# Reading a Nanobody Interface, Mutation by Mutation

## The surface to be covered

The nanobody covered a patch of the target built from a long loop, greasy at one end and charged at the other, and from nearby helix and loop residues that added acidic and basic groups. The target was a TIGR03083 family protein from Micrococcales. All structures and binding effects described here are computed estimates, and only experiments could confirm them.

Target sequence: MRRAAEAVWQAVHSERRRLAADLSDLRDEQWRFPSLCRGWDVHDVLAHLVDTARTGRFAFVRDLLAARMDFDRANENGIAREKRQDPQDTINAFGEAANLTRTPPANLTTRLVEAIVHGEDIRRPLDIAGSYPEPAVVQALT

Starting nanobody, the first reference: QVQLQESGGGLVQAGGSLRLSCAASGSLSDYPLMGWYRQAPGKQREFVAISSDTRAAYAGSVKGRFTISRDNAKNTVYLQMNSLEPEDTAVYYCNVRDYYGNYWGQGTQVTVSA

Modelled complex:
């Protein structure tokens, strides 16, 4: 239903903007904090979110094929593409991508799950409280 | 809920070394993030080091002198402190984090004399 899809994207876009705001004043060492995402620091997770926000269904398949069907390699390739030398430039890229509605060939609610889970992967090592609207959490679970 | 016990603190002269240990009463492998914080008298608690399985980050004031490590088999996190300075004098707290919470030890005193 079109209204359900609009609600999911509104929640995704809102979470992207909140995350960008939460990261606006980090010290340089905080960008290198390990995240809850194994093998990635805070900056890597943000770069991954930029990559996924910019990746539509055809780009997703292309990138996975280029990674020889290895999802971890595809994610690392995407991080390498989107990670700027200056973390502020990565935040700016995330802000520019925040309103995009691109998605892999998967259930749309996976976009909200990704935004919430990776938001926590970043916020936990930084000791930043996440506050997610209950409707967004419910939609992520349906 | 994990319980954390720090040890290895004490008195040391400037330029000396100490190794702090943090033993967990639960499965430390369930806690992806571990770290050390410190609090000097009259100051706020400040970040020292944070580690995952594969990465570590340090406060600028201790980088190059302190090393965080973990031994998953012993369920223990370490902080090796070299080239200690009087400014390193503080109570050092072990910390673990996951998606659910933020867990602290009781602290161990480190005193660096001039």
């Amino acid at each position: 239903m079109r209204r359900a899809a609009e609600a999911v994207w509104q929640a995704v876009h809102s979470e992207r903007r909140r995350l960008a705001a939460d990261l606006s004043d980090l010290r340089d060492e905080q960008w290198r904090f390990p995240s809850l995402c194994r093998g990635w620091d805070v900056h890597d997770v943000l770069a991954h979110l930029v990559d996924t926000a910019r990746t539509g269904r055809f780009a997703f398949v292309r990138d996975l094929l280029a990674a020889r069907m290895d999802f971890d390699r595809a994610n690392e390739n995407g991080i390498a593409r989107e990670k700027r030398q200056d973390p502020q430039d990565t935040i700016n890229a995330f802000g520019e991508a925040a309103n995009l509605t691109r998605t892999p060939p998967a259930n749309l609610t996976t976009r909200l799950v990704e935004a919430i889970v990776h938001g926590e992967d970043i916020r936990r090592p930084l000791d930043i409280a996440g506050s997610y609207p209950e409707p967004a959490v419910v939609q992520a679970l349906t | 809920q994990v319980q954390l016990q720090e040890s290895g603190g004490g008195l040391v002269q400037a330029g000396g070394s100490l190794r702090l240990s943090c033993a967990a009463s639960g499965s430390l492998s369930d806690y992806p993030l571990m770290g050390w914080y410190r609090q000097a008298p009259g100051k706020q608690r400040e970040f020292v080091a944070i580690s995952s399985d594969t990465r570590a980050a340090y406060a600028g004031s201790v980088k190059g002198r302190f090393t965080i490590s973990r031994d998953n088999a012993k369920n223990t996190v370490y902080l090796q402190m070299n080239s200690l300075e009087p400014e390193d004098t503080a109570v050092y707290y072990c910390n673990v984090r996951d998606y659910y919470g933020n867990y602290w030890g009781q602290g161990t005193q480190v005193t660096v004399s001039a």

Numbering is sequential along each chain, not an antibody scheme. In the starting model, the binder's Leu33 (CDR1) packed on the target's Pro34, Leu36 and Pro125. Phe47, Ile50, Ser52 and Ala57 lined the same greasy end, around the target's Phe33 and Pro34. Asp53 paired with the target's Arg38, and Arg55 with its Asp41 and Asp44. From CDR3, Arg97 and Tyr99 reached the target's Arg124 to Asp127 stretch and its Asp121.

## Leu33 of CDR1 and its partners

The first mutant carried glutamine in place of Leu33 and glycine in place of Ser51. So, this variant versus the reference: much weaker binding was predicted. Leu33 had packed on the target's Pro34, Leu36 and Pro125, while Ser51 had only grazed Pro34. The variant could not be placed on the target with confidence. A likely reason is that glutamine's polar side chain suited those greasy neighbours poorly.

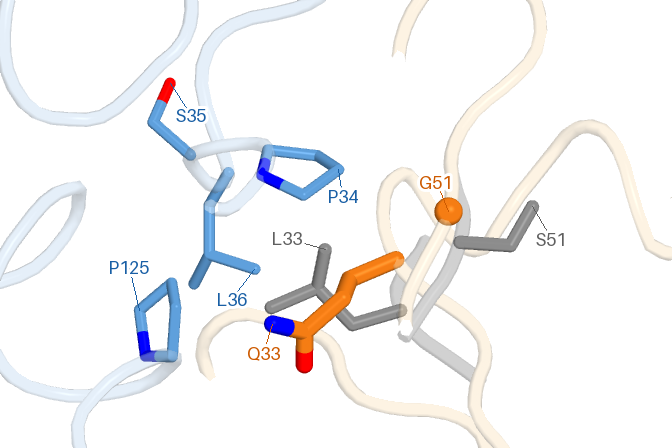
Close-up of glutamine in place of Leu33 and glycine in place of Ser51, with the old side chains gray, the new ones orange and the target's Pro34, Ser35, Leu36 and Pro125 blue. Each close-up shows one of several predicted models, with close polar atoms joined by dashes; the discussion ignores those that don't recur across predictions.

Consider next phenylalanine in place of Leu33 with glutamate in place of Arg97, a pair expected to worsen binding greatly. Arg97 had bonded through its side chain to the backbone of the target's Arg124 and Pro125 and had packed on Asp127. No trustworthy placement emerged for the mutant. Glutamate probably repelled the acidic Asp127, though the pair cannot be separated.

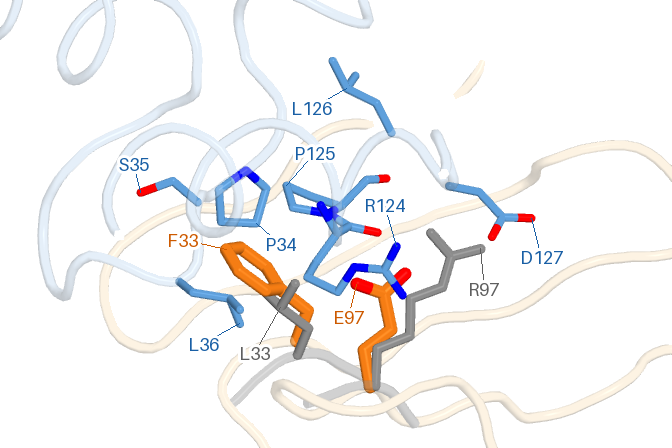
Close-up of glutamate in place of Arg97 and phenylalanine in place of Leu33, laid onto the earlier design's pose, with the target's Pro34, Leu36, Arg124, Pro125 and Asp127.

Affinity annotation (isoleucine in place of Leu33, leucine in place of Tyr99): a plain predicted decline from the reference. Isoleucine still packed on the target's Pro34 and Leu36 but lost Pro125. Tyr99 had packed on Leu36 and Glu120 and hydrogen-bonded to Asp121; leucine kept only Glu120. Leucine cannot hydrogen-bond through its side chain, which may account for part of the loss.

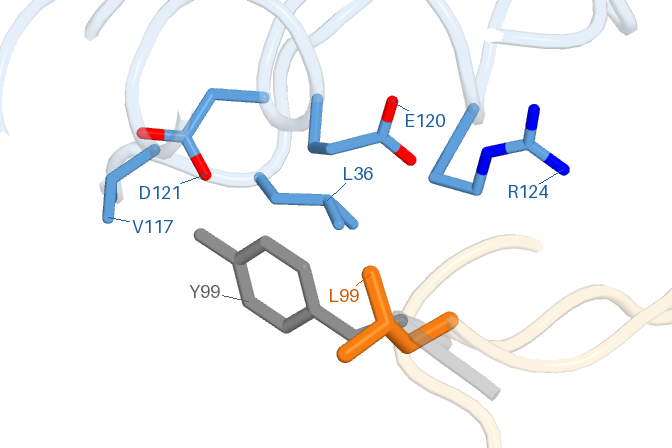
Close-up of leucine in place of Tyr99, with the target's Leu36, Val117, Glu120, Asp121 and Arg124.

## Position 97 of CDR3, and CDR1 alongside

With lysine in place of Arg97, the only mutation in this mutant, binding to the target was predicted to be stronger than for the reference. Arginine's bonds to the backbone of the target's Arg124 and Pro125 gave way to packing on those two residues, and a salt bridge formed with Asp127. Nearby, the binder's Tyr37 also gained a hydrogen bond to Asp127. The new pairing of opposite charges probably helped. This mutant became the reference.

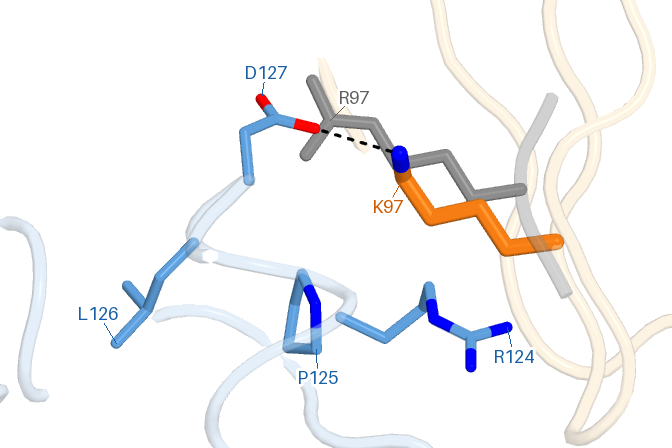
Close-up of lysine in place of Arg97, with the target's Arg124, Pro125, Leu126 and Asp127.

What phenylalanine in place of Leu33 with leucine in place of Ser51 produced, where the target was concerned, was weaker predicted binding. Phenylalanine kept Leu33's partners, the target's Pro34, Ser35, Leu36 and Pro125, and added Arg124. Leucine 51, like the serine before it, only grazed Pro34. Elsewhere, Tyr37 lost its contacts with Asp127, which may have contributed, but the contacts at the mutated positions do not explain the decline.

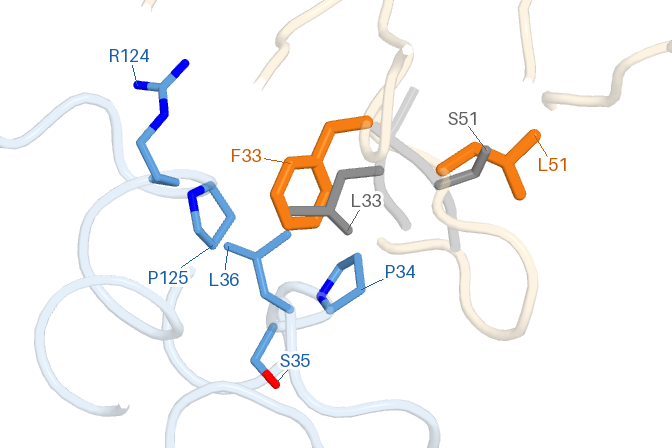
Close-up of phenylalanine in place of Leu33 and leucine in place of Ser51, with the target's Pro34, Ser35, Leu36, Arg124 and Pro125.

Bearing phenylalanine in place of Leu33 and nothing else, the binder was predicted to bind the target far less strongly. The reference leucine had packed on the target's Pro34, Ser35, Leu36 and Pro125; the mutant settled into no dependable pose. Both side chains are greasy, so the larger size of the aromatic ring is the likelier problem.

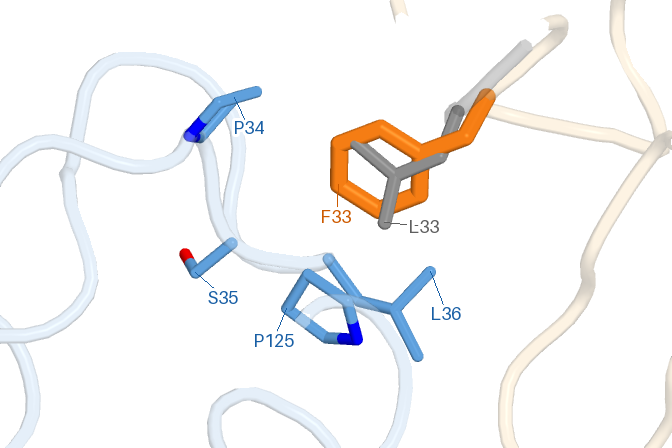
Close-up of phenylalanine in place of Leu33, laid onto the earlier design's pose, with the target's Pro34, Ser35, Leu36 and Pro125.

## Asp98 of CDR3

So, the variant with tryptophan in place of Asp98 versus the reference: far weaker binding was predicted. Asp98 had made a hydrogen bond from its own backbone to the target's Arg124. In the mutant the binder took up a different pose, with tryptophan against the target's Phe71. A large aromatic group in place of a small acidic one may have favoured that greasy contact over the original site.

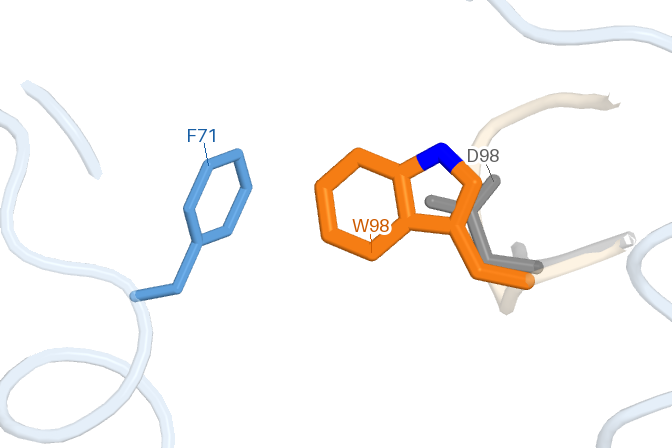
Close-up of tryptophan in place of Asp98, with the old binder laid onto the new pose and the target's Phe71.

Consider arginine in place of Asp98, which was expected to worsen binding severely. The same backbone bond to the target's Arg124 was at stake, and the model could not settle on a pose. Like tryptophan, arginine is bulkier than aspartate and lacks its negative charge; here it also put a positive charge near the target's own arginine.

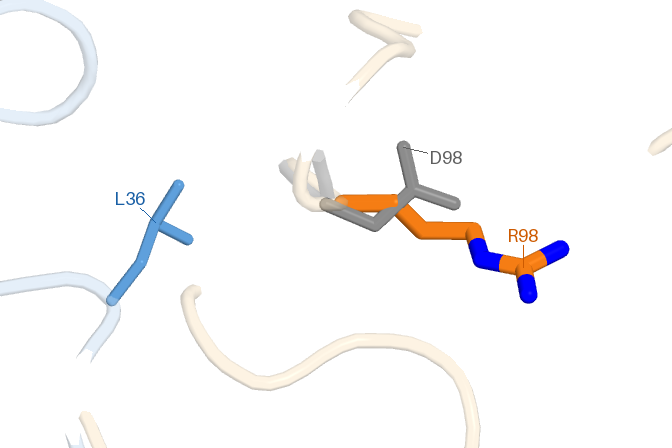
Close-up of arginine in place of Asp98, laid onto the earlier design's pose, with the target's Leu36.

## Where CDR1, CDR2 and CDR3 meet the target

Affinity annotation (phenylalanine in place of Leu33, alanine in place of Ser52): a large predicted decline from the reference. Leu33 had packed on the target's Pro34, Ser35, Leu36 and Pro125, and Ser52 on Pro34. Neither contact could be assigned reliably in the mutant. Phenylalanine's bulk may again have been to blame; alanine's share stays unknown.

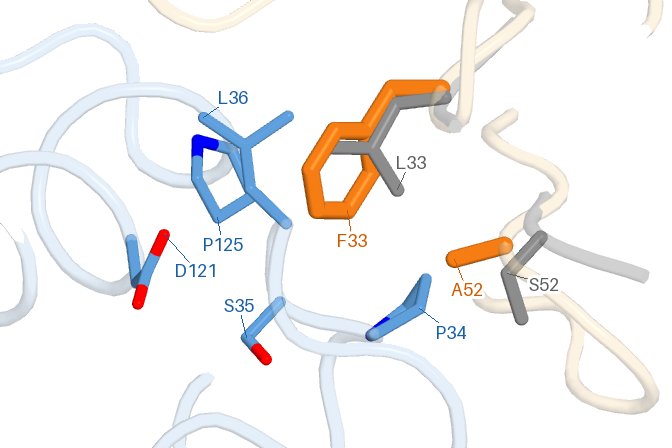
Close-up of phenylalanine in place of Leu33 and alanine in place of Ser52, laid onto the earlier design's pose, with the target's Pro34, Ser35, Leu36, Asp121 and Pro125.

With tryptophan in place of Leu33 and glycine in place of Lys97, binding to the target was predicted to be far weaker than for the reference. Lys97 had packed on the target's Arg124 and Pro125 and paired with Asp127. The mutant gave no reliable pose. Glycine has no side chain to carry that charge, and tryptophan is much larger than leucine, so either change could have done harm.

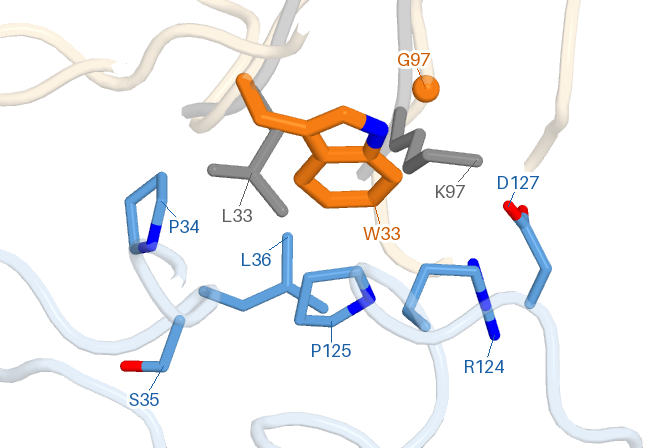
Close-up of tryptophan in place of Leu33 and glycine in place of Lys97, laid onto the earlier design's pose, with the target's Pro34, Leu36, Arg124, Pro125 and Asp127.

What tyrosine in place of Pro32 with isoleucine in place of Ala56 produced was much weaker predicted binding. Tyrosine still packed on the target's Leu36, as proline had, and position 56 made no steady contact before or after. Leu33, however, lost its packing on Ser35 and Leu36. That lost greasy contact may have mattered, but the size of the drop is not explained.

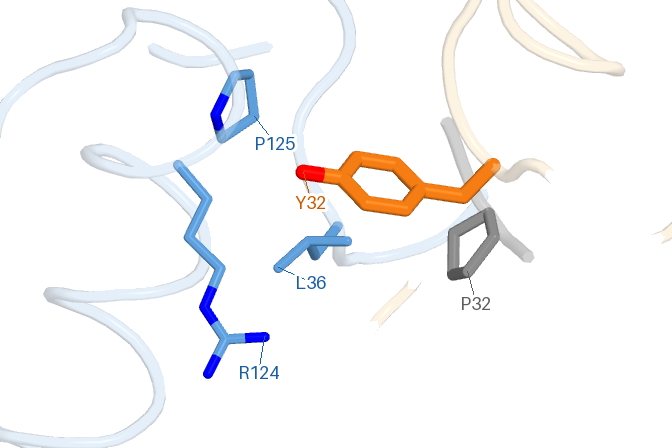
Close-up of tyrosine in place of Pro32, with the target's Leu36, Arg124 and Pro125.

Bearing lysine in place of Arg55 and serine in place of Asn102, the binder was predicted to bind the target more strongly. Arg55 had formed salt bridges with the target's Asp41 and Asp44 and bonded to Gly39's backbone; lysine instead packed on Gly39, Trp40 and Asp41. Position 102 touched the target only lightly in either form. Lysine kept a positive charge near acidic residues, yet the contacts do not explain the gain, nor which mutation earned it. This double mutant became the reference.

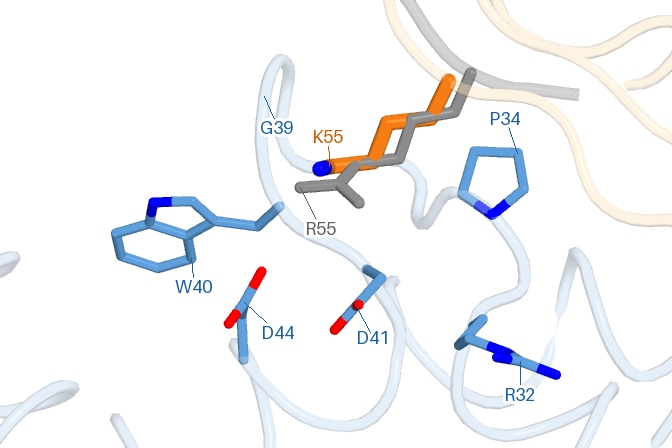
Close-up of lysine in place of Arg55, with the target's Arg32, Pro34, Gly39, Trp40, Asp41 and Asp44.

So, the variant with tyrosine in place of Pro32 and arginine in place of Lys97 versus the reference: far weaker binding was predicted. The pose shifted. Tyrosine packed on the target's Val117 instead of Leu36, and arginine on Glu120, giving up lysine's packing on Arg124 and Pro125 and its salt bridge with Asp127. Loss of that charge pairing may have contributed, though the shift blurs both effects.

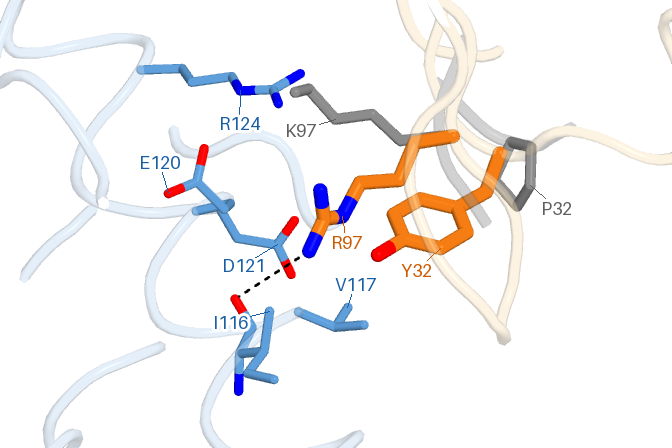
Close-up of arginine in place of Lys97 and tyrosine in place of Pro32, with the old binder laid onto the new pose and the target's Ile116, Val117, Glu120, Asp121 and Arg124.

## Leu33 beside CDR2

Consider glutamate in place of both Leu33 and Ser51, expected to worsen binding greatly. Leu33 had packed on the target's Pro34, Leu36 and Pro125, and Ser51 had brushed Pro34. No pose could be trusted afterwards. A charged side chain is a poor match for that greasy trio.

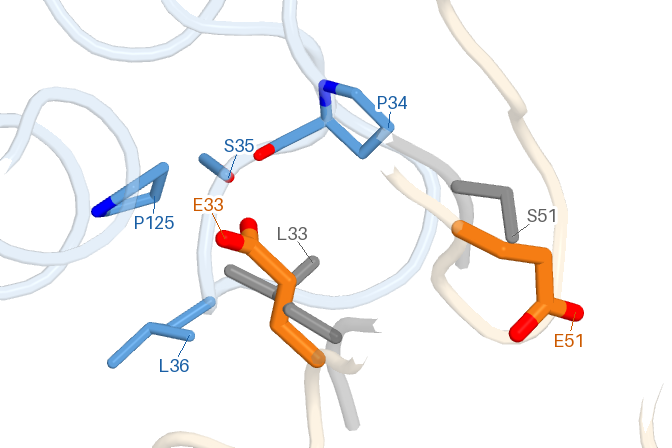
Close-up of glutamate in place of Leu33 and of Ser51, with the target's Pro34, Ser35, Leu36 and Pro125.

Affinity annotation (phenylalanine in place of both Leu33 and Ser51): a large predicted decline from the reference. Phenylalanine 33 packed on the target's Pro34, Ser35, Leu36, Arg124 and Pro125, and residue 51 still only skimmed Pro34. The contacts looked sound, so they do not account for the loss; the added aromatic bulk is a possible cause.

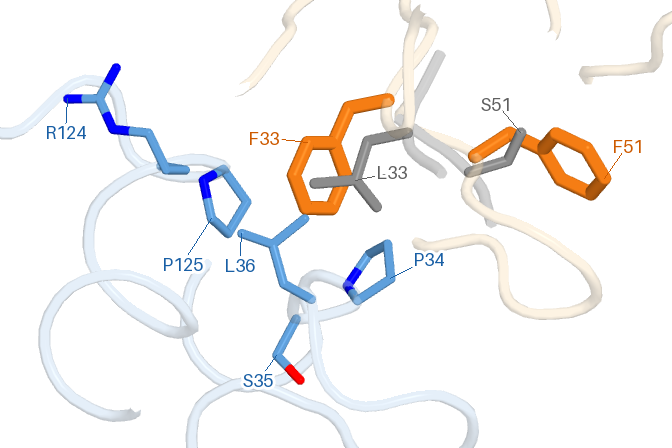
Close-up of phenylalanine in place of Leu33 and of Ser51, with the target's Pro34, Ser35, Leu36, Arg124 and Pro125.

With tyrosine in place of Leu33 and arginine in place of Ala57, binding to the target was predicted to be far weaker than for the reference. Leu33's greasy contacts and Ala57's packing on the target's Phe33 could no longer be placed with confidence. Tyrosine is larger and more polar than leucine, and arginine brought bulk and charge to a small, nonpolar position.

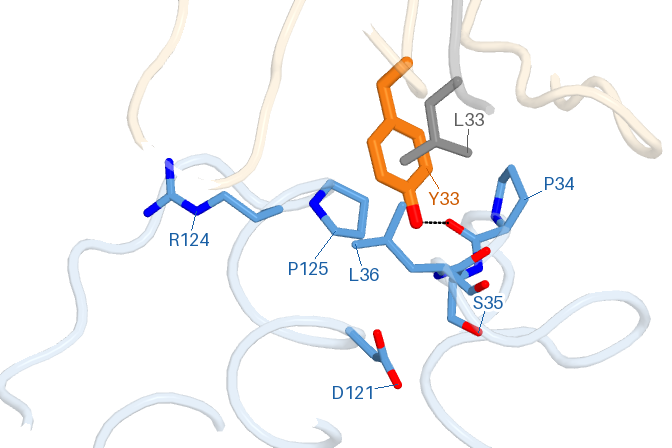
Close-up of tyrosine in place of Leu33, with the target's Pro34, Ser35, Leu36, Asp121, Arg124 and Pro125.

## The rest of CDR1 and the CDR3 tyrosines

What asparagine in place of Pro32 with aspartate in place of Tyr100 produced, where the target was concerned, was tighter predicted binding. Proline's packing on the target's Leu36 disappeared, but the neighbouring Tyr31 now packed on Leu36 and Cys37 and bonded through its side chain to Ser35's backbone. Position 100 barely met Arg124 in either form. Tyr31's new contacts may explain the gain, though the two mutations were not separated. This mutant became the reference.

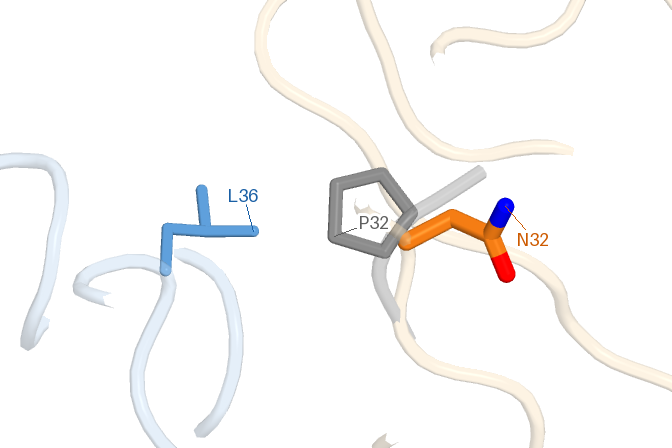
Close-up of asparagine in place of Pro32, with the target's Leu36.

Bearing serine in place of Asp30 and arginine in place of Tyr99, the binder was predicted to bind the target with about unchanged strength. Position 30 made only slight contact with the target's Arg38 throughout. Tyr99 had packed on Leu36 and bonded through its side chain to that residue's backbone; arginine kept the packing and gained a salt bridge with Asp121. The backbone bond from position 99 to Arg124 survived. One polar contact probably made up for another. The reference stood.

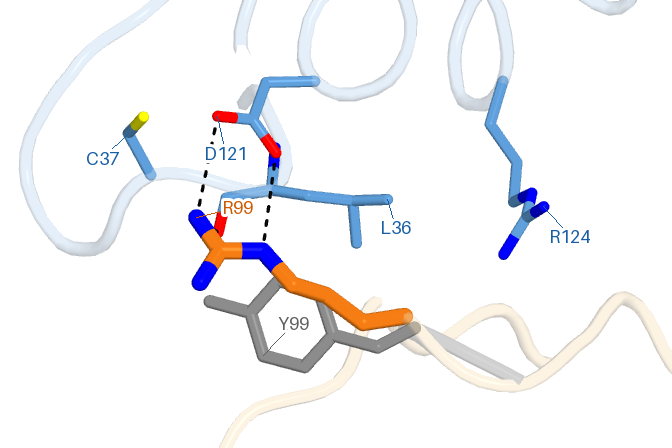
Close-up of arginine in place of Tyr99, with the target's Leu36, Cys37, Asp121 and Arg124.

The best design overall was therefore the mutant with asparagine 32 and aspartate 100, which also carried lysine 55, lysine 97 and serine 102. Its predicted binding was far stronger than that of the starting nanobody.

Final nanobody: QVQLQESGGGLVQAGGSLRLSCAASGSLSDYNLMGWYRQAPGKQREFVAISSDTKAAYAGSVKGRFTISRDNAKNTVYLQMNSLEPEDTAVYYCNVKDYDGSYWGQGTQVTVSA

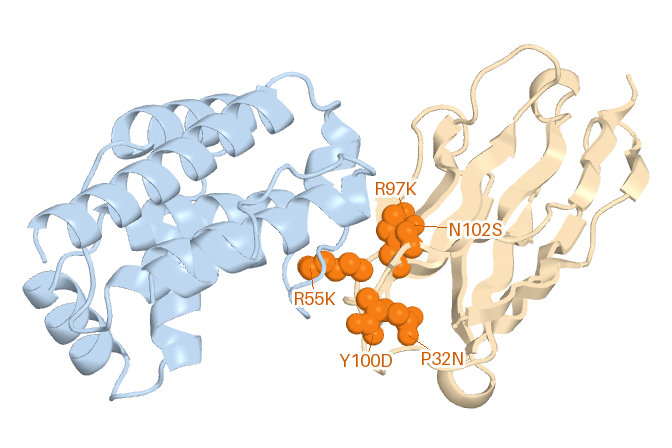
The whole final complex, with the target pale blue, the binder pale orange and the side chains that differ from the start shown as orange spheres.

## What this target wants from a binder

The predictions favor leucine at position 33, against the target's Pro34, Leu36 and Pro125. Isoleucine came with a milder loss than most replacements there, though it was tested alongside a change at Tyr99. Phenylalanine failed even alone, and the polar, charged or larger aromatic side chains all came with large losses in paired mutants.

At position 97 they favor lysine, which can pair with the target's Asp127. Its advantage over arginine was isolated once; glutamate and glycine fared badly, but only in company. Position 98 is best left as aspartate, since both bulky replacements, each tested alone, were predicted to be far worse. Position 99 seems to want a side chain that can pack on Leu36 and also make a polar contact: tyrosine and arginine looked equivalent, while leucine accompanied a loss.

Lysine at 55, near the target's acidic Asp41, and asparagine at 32, beside a well-engaged Tyr31, belonged to favored pairs, so their individual credit remains open. Tyrosine at 32 appeared only in poor pairs. Small residues at 52 and 57, together with Phe47 and Ile50, fit the greasy Phe33 and Pro34 end, and Asp53 answers the target's Arg38; these roles are read from contacts, not from isolated mutations. Above all, the predictions advise against bulk or charge at position 33 and against losing the positive charge at 97.